# Tuning a nanobody against an actinomycete polyketide cyclase family protein

The target is an Actinomycetes protein annotated as "polyketide cyclase / dehydrase and lipid transport", or possibly one domain of it. The site lies mostly on beta strands, where aromatic and aliphatic side chains sit beside several acidic ones.

Target sequence: MSQVSCKLVTNADDTPAVLLPVATERVDPWENSDDEGRFRYFLGTPRGEAATVRLAGFQRADGTLYDLALSVDAQEPLDAAAAEQLIEDLGTALEELRRLSR

Starting nanobody: QVQLQESGGGLVQAGGSLRLSCAASERIFRRNAMGWFRQGPGKEREFAAAITSSDGSTYYADSVKGRFTISRDNDKNTVYLQMNSLKPDDTAVYYCAAVSSNSPQVLKREVFYSYWGQGTQVTVSS

Residues are numbered sequentially along each chain, without an antibody numbering scheme. Every structure and binding change here was computed, and none was observed experimentally.

The starting nanobody met the target through its CDR3 loop, using Q105, V106, R109, V111 and F112. Each trial mutated the best design so far, called the reference.

## Trial 1: V111F

The binder's V111 rested against the target's A56 and S71. Next to the starting design, the V111F variant was predicted to bind far better, and it became the reference. Phenylalanine kept those contacts and reached L43, R54, A69 and L70 as well. Its broad ring probably covered a largely nonpolar patch that valine had left exposed.

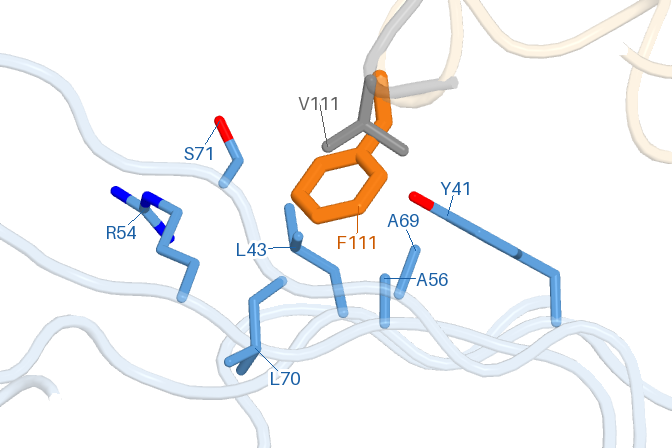
V111F, with the old side chain in gray, the new one in orange and target residues, including L43, R54, A56 and S71, in blue. The close-ups each come from a single predicted structure, whose polar contacts are dashed; some don't hold up in repeat predictions, and the text doesn't count them.

## Trial 2: R109M

The binder's R109 formed salt bridges with the target's D28 and E31 and lay against Y41 and F58. Modelled with the target, R109M looked like a much weaker binder. Methionine still touched the aromatic rings but offered nothing to the acids, suggesting that nonpolar contact alone was insufficient here.

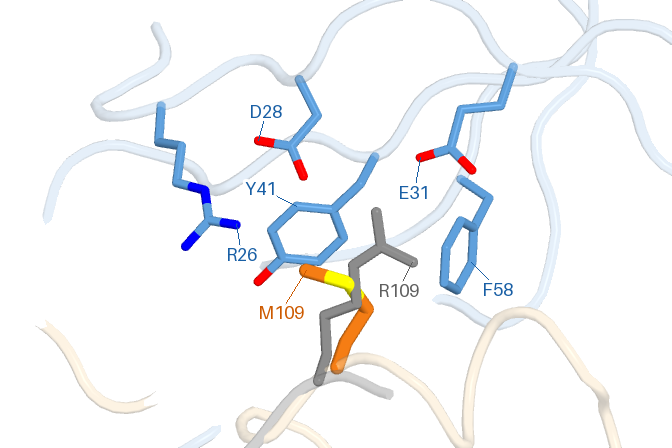
R109M near the target's D28, E31, Y41 and F58.

## Trial 3: R109Y

The same arginine, spanning the target's acids and rings, was changed to tyrosine. R109Y was predicted to tighten binding and joined the reference. Tyrosine gave up the salt bridges but hydrogen-bonded to D28 and packed against D28, Y41 and F58. A ring tipped with a hydroxyl seemed to suit both kinds of neighbor, without needing a positive charge.

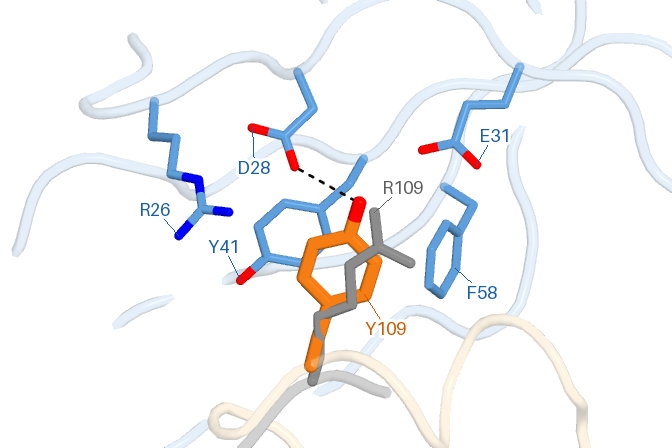
R109Y with the target's D28, E31, Y41 and F58.

## Trial 4: V106D and F112H

The binder's V106 touched the target's D67, while F112 sat against Y41, F58 and A69. Relative to the reference, V106D with F112H made the predicted interaction much weaker. The variant could not be placed reliably. Aspartate may have repelled D67, and histidine may have been too polar for the aromatic patch, but their effects could not be separated.

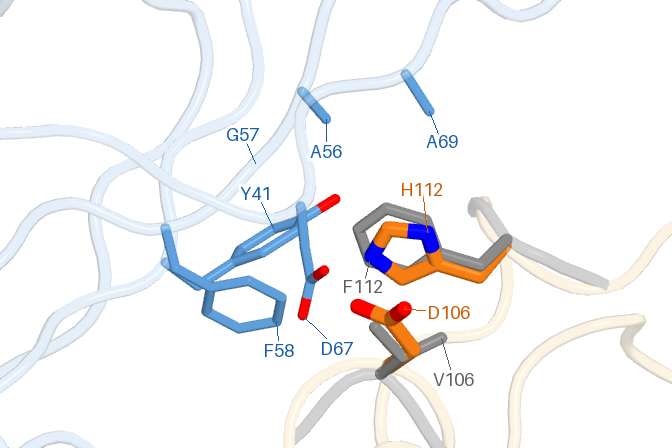
V106D and F112H, laid onto the earlier design's pose, near the target's Y41, F58, D67 and A69.

## Trial 5: Y109K and F112A

The binder's Y109 and F112 both leaned on the target's Y41 and F58, with Y109 also bonding to D28. Together, Y109K and F112A severely compromised computed affinity. No dependable binding pose emerged, plausibly because both rings facing the target's aromatics were removed at once.

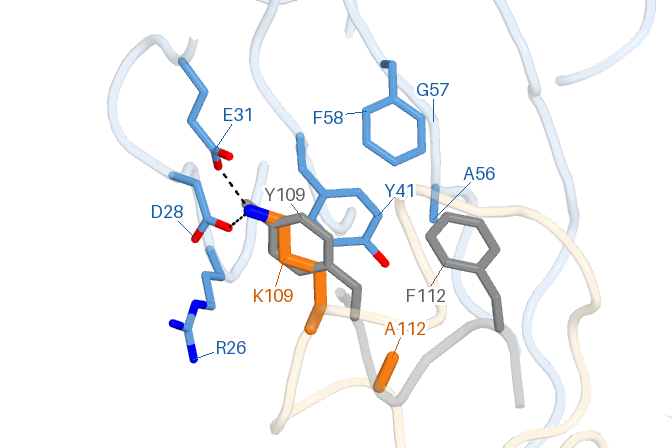
Y109K and F112A with the target's D28, E31, Y41 and F58.

## Trial 6: Y109F and F112I

The same binder pair, covering the target's Y41 and F58, was changed to phenylalanine and isoleucine. This variant was predicted to bind far worse than the reference, and its position on the target was uncertain. Both replacements were hydrophobic, so the missing hydroxyl at 109, the branched shape at 112, or both may have mattered.

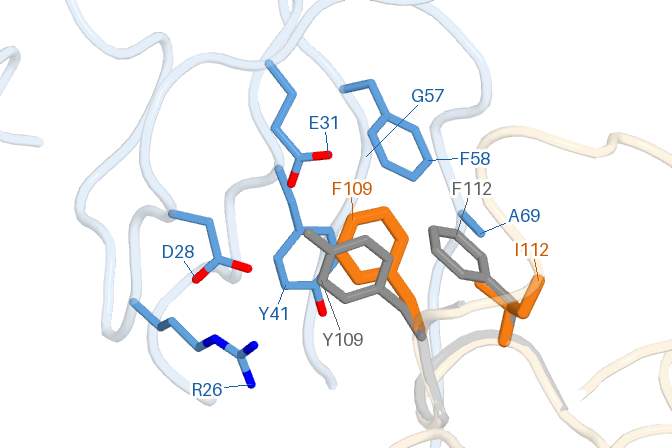
Y109F and F112I, laid onto the earlier design's pose, beside the target's D28, Y41, F58 and A69.

## Trial 7: F111S

The binder's F111 covered the target's L43, R54, L55, A56, A69, L70 and S71. In the modelled complex, F111S appeared to be a weaker binder. Serine exchanged that packing for a hydrogen bond to Y41. Elsewhere, the binder's K108 gained a salt bridge to the target's E31, and its S103 lost a hydrogen bond to D67. The gains apparently could not replace the ring.

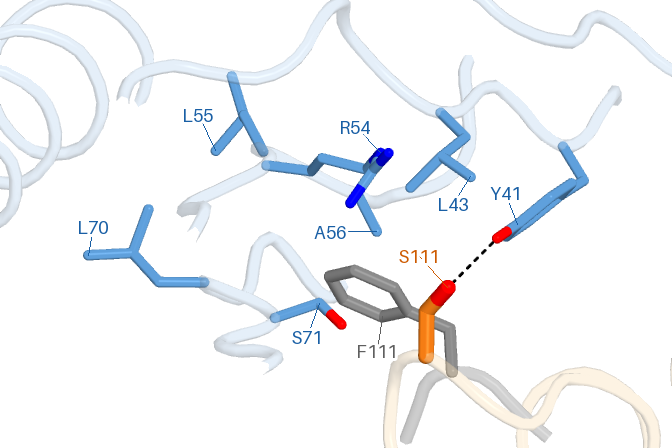
F111S among the target's Y41, L43, R54, A56 and S71.

## Trial 8: S103N and Y109H

The binder's S103 hydrogen-bonded to the target's D67, and Y109 to D28. By prediction, S103N with Y109H left the nanobody binding much less tightly. Asparagine preserved the D67 bond, whereas histidine touched Y41 and F58 but lost D28. That made the shorter histidine the likelier cause, although neither mutation was tested alone.

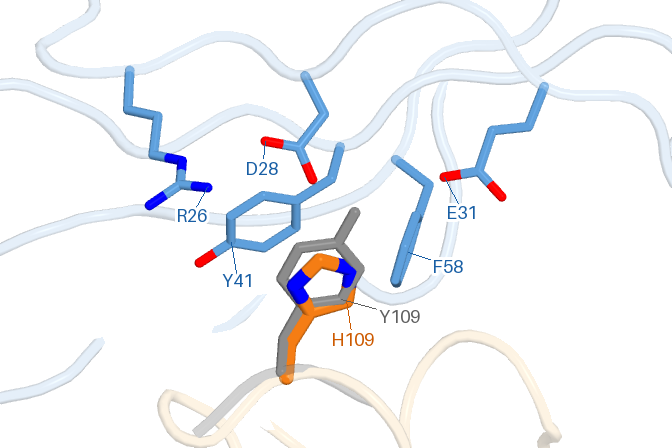
Y109H near the target's D28, Y41 and F58.

## Trial 9: V106H

The binder's V106 lay against the target's D67. Relative to the reference, V106H weakened the computed interaction. Histidine hydrogen-bonded to D67 and touched F58, while the binder's Q105 and K108 gained polar contacts with the target's Y66 and E31. However, S103 lost its bond to D67 and F112 lost touch with A69, so the larger side chain may have unsettled the loop.

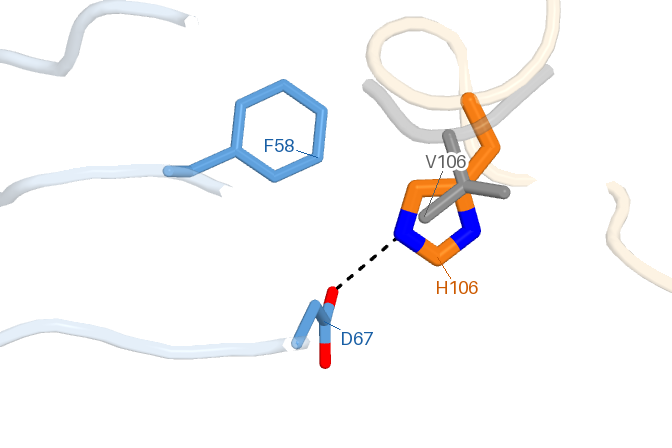
V106H beside the target's F58 and D67.

## Trial 10: R30S and K108R

Neither the binder's R30, in CDR1, nor its K108 had a lasting contact with the target. Together, R30S and K108R boosted predicted affinity, and both were carried forward. R108 formed a salt bridge with the target's E31, S30 made no consistent contact, and the binder's Q105 lost a hydrogen bond to the target's S33. Arginine's longer reach offered a plausible explanation, but neither mutation was isolated.

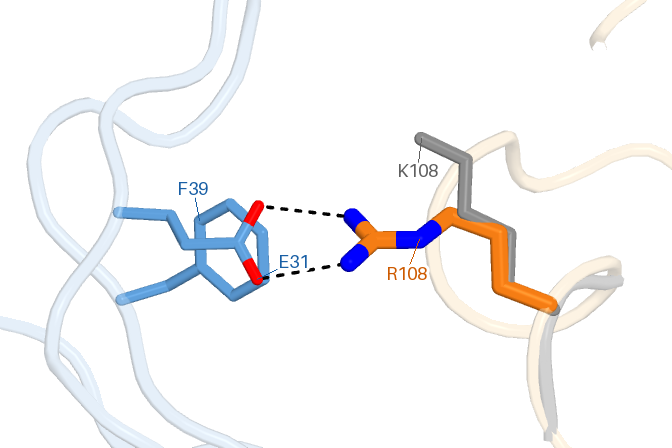
K108R with the target's E31 and F39.

## Trial 11: Y109N

The binder's Y109 still linked the target's D28 with Y41 and F58. Next to the updated reference, the Y109N variant was expected to bind far worse. It had no trustworthy pose. Asparagine can donate hydrogen bonds, but it was probably too short to reach D28 and too small to cover the rings.

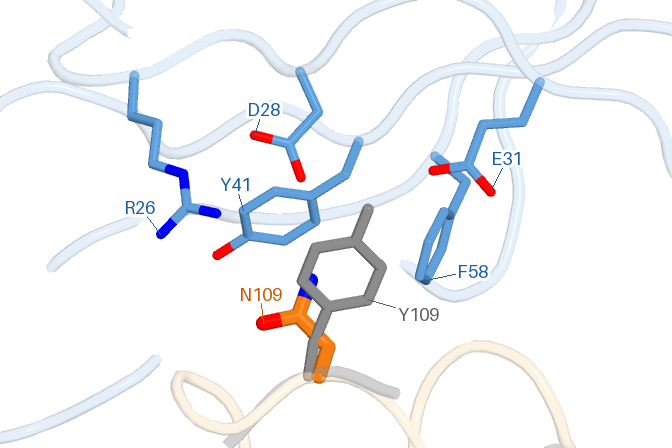
Y109N near the target's D28, Y41 and F58.

## Trial 12: F111S

Serine again replaced the binder's F111 on the patch around the target's L43 and A56, now with S30 and R108 present. The modelled variant again looked like a weaker binder. S111 bonded to Y41, and the binder's F112 gained contact with A56 and G57. The neighboring ring seemingly compensated only in part.

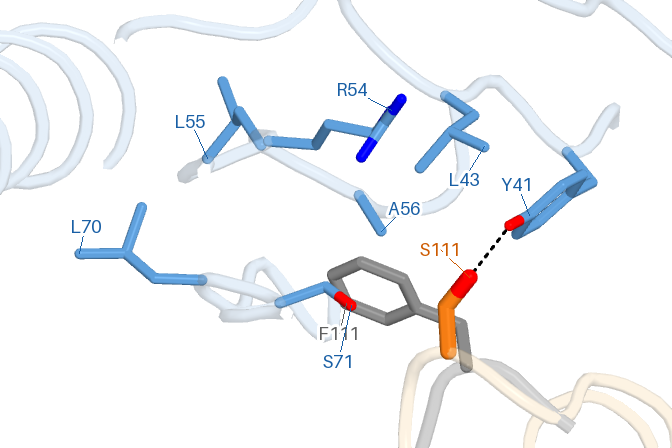
F111S with the target's Y41, L43, A56 and S71.

## Trial 13: Q105V and F111D

The binder's Q105 rested on the target's F39 and F58, and F111 on the patch around L43. Q105V with F111D was predicted to loosen binding greatly. Valine retained glutamine's contacts, but aspartate made only a hydrogen bond to Y41, and the binder's S103 lost its bond to D67. Placing a charge on a largely nonpolar surface was the more likely problem, though the pairing left this unproven.

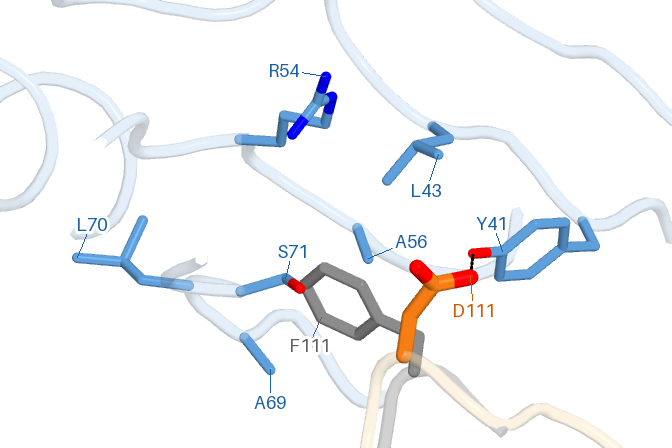
F111D among the target's Y41, L43, R54 and A56.

## Trial 14: F111M

Methionine replaced the binder's F111, which stretched across the target from L43 to S71. Relative to the reference, F111M made the modelled interaction weaker. It touched only A56 and S71, as the original valine had. A flexible hydrophobic chain apparently could not cover the patch as a flat ring did.

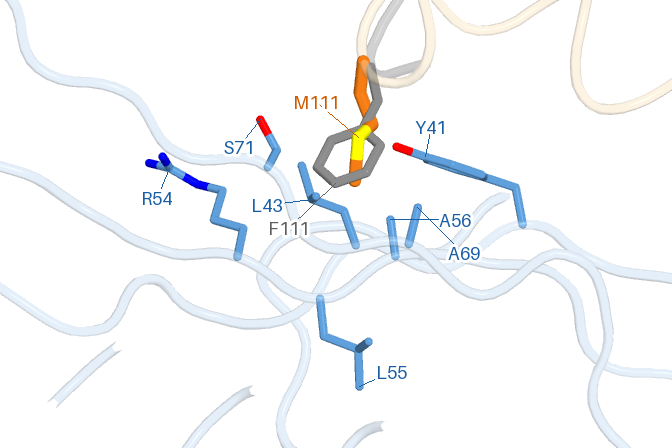
F111M near the target's L43, A56 and S71.

## Trial 15: Q105F and Y109L

The binder's Q105 touched the target's F39 and F58, while Y109 engaged D28, Y41 and F58. Q105F with Y109L sharply reduced predicted affinity, and the model could not settle on a pose. Leucine, like methionine earlier, had no way to bond with D28, but the added bulk at 105 may also have contributed.

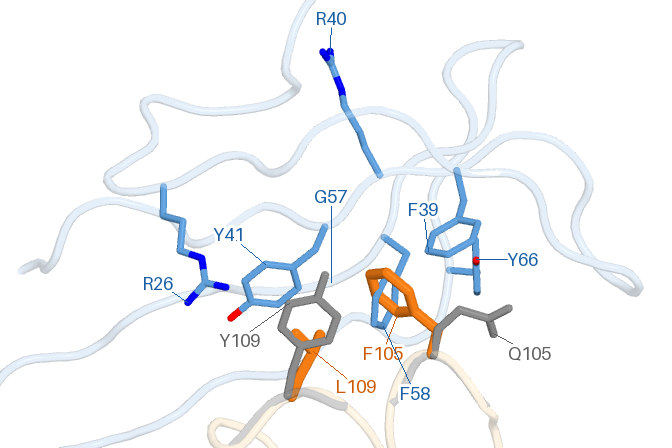
Q105F and Y109L, laid onto the earlier design's pose, near the target's F39, Y41 and F58.

## Trial 16: Q105Y

The binder's Q105, lying on the target's F39 and F58, was changed to tyrosine. Next to the reference, Q105Y was computed to bind worse. Tyrosine kept both contacts, touched S33 and E36, and hydrogen-bonded to S33. These contacts did not explain the decline.

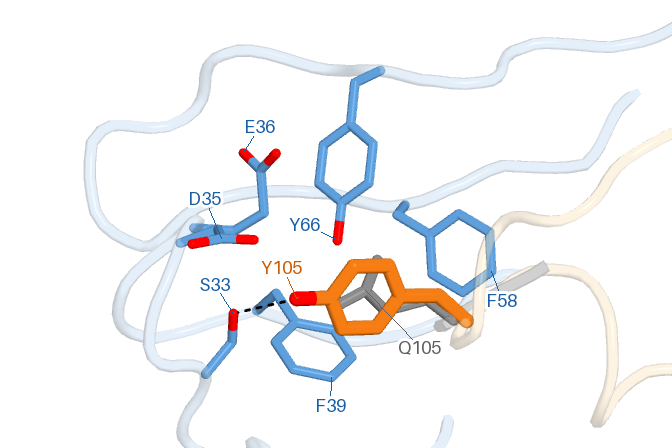
Q105Y with the target's S33, E36, F39 and F58.

## Trial 17: F112Q

The binder's F112 nestled against the target's Y41, F58 and A69. Modelled in complex, F112Q seemed a far weaker binder. Glutamine still touched Y41 and F58 and bonded to the D67 backbone, but lost A69. The binder's F111 also lost A56 and A69, and S103 lost its D67 bond. The ring at 112 therefore probably supported its neighbors as well as packing on the target.

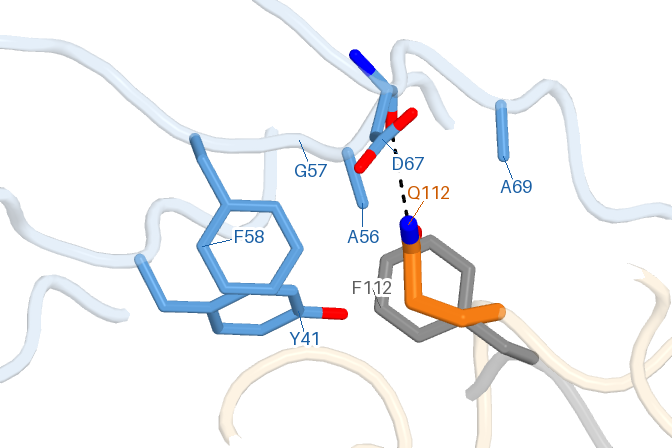
F112Q beside the target's Y41, F58, D67 and A69.

## Trial 18: Y109R and F111D

The binder's Y109 bonded to the target's D28, and F111 covered the patch around L43. Y109R with F111D left predicted binding much looser, with no reliable pose. Arginine had been accommodated at 109 in earlier designs, so suspicion fell mainly on aspartate, although both rings were lost together.

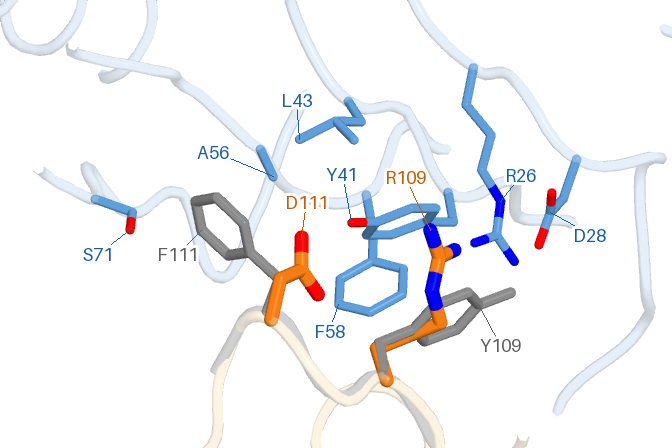
Y109R and F111D, laid onto the earlier design's pose, near the target's D28, Y41, L43 and A56.

## Trial 19: F111Y

This mutation added a hydroxyl to the binder's F111, whose ring lay among the target's L43, R54, A56 and their neighbors. Relative to the reference, F111Y made the predicted interaction far weaker. Tyrosine retained only L43 and S71, while the binder's Q105 regained its bond to S33 and S103 lost its bond to D67. Perhaps the hydroxyl found no room or partner and displaced the ring.

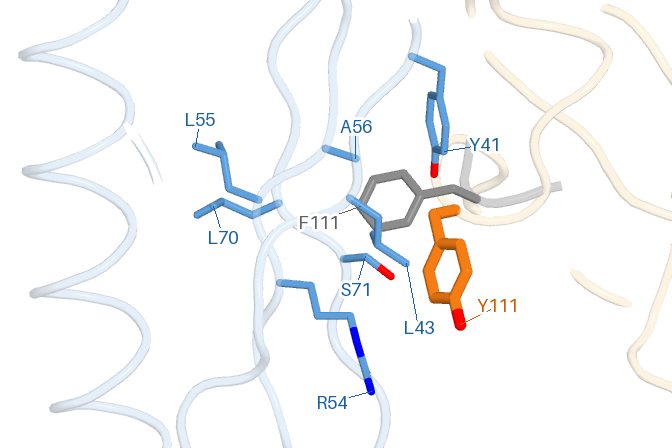
F111Y among the target's L43, R54, A56 and S71.

## What this target wants from a binder

The best design came from trial 10 and carried R30S, K108R, R109Y and V111F. It was predicted to bind far better than the starting nanobody, with a confidently modelled interface.

Final sequence: QVQLQESGGGLVQAGGSLRLSCAASERIFSRNAMGWFRQGPGKEREFAAAITSSDGSTYYADSVKGRFTISRDNDKNTVYLQMNSLKPDDTAVYYCAAVSSNSPQVLRYEFFYSYWGQGTQVTVSS

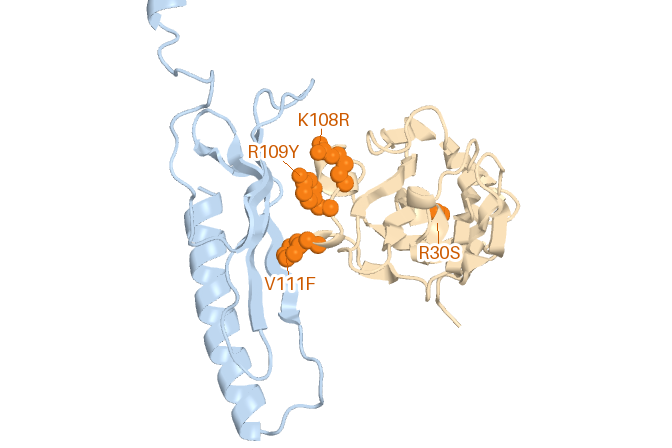
The final complex, with the target in pale blue, the binder in pale orange and side chains that differ from the start as orange spheres.

The predictions favor an aromatic core at binder positions 109, 111 and 112. At 111, they favor phenylalanine across the target's patch around L43, A56 and A69. Smaller or flexible side chains fared worse there, as did tyrosine. At 109, they favor a long side chain that covers Y41 and F58 and offers D28 a polar tip, with tyrosine ahead of arginine. At 112, they favor keeping phenylalanine against Y41, F58 and A69, although glutamine was the only substitute tested alone.

Around this core, the favored design has S103 bonding to the target's D67, a compact V106 beside it, Q105 on F39 and F58, and R108 paired with E31. The evidence for R108 is shared with R30S.

The predictions argue against short or purely nonpolar side chains at 109, polar groups at 111 and 112, and the bulkier rings tried at 105 and 106. Above all, they discourage trading the core's close packing for an extra hydrogen bond.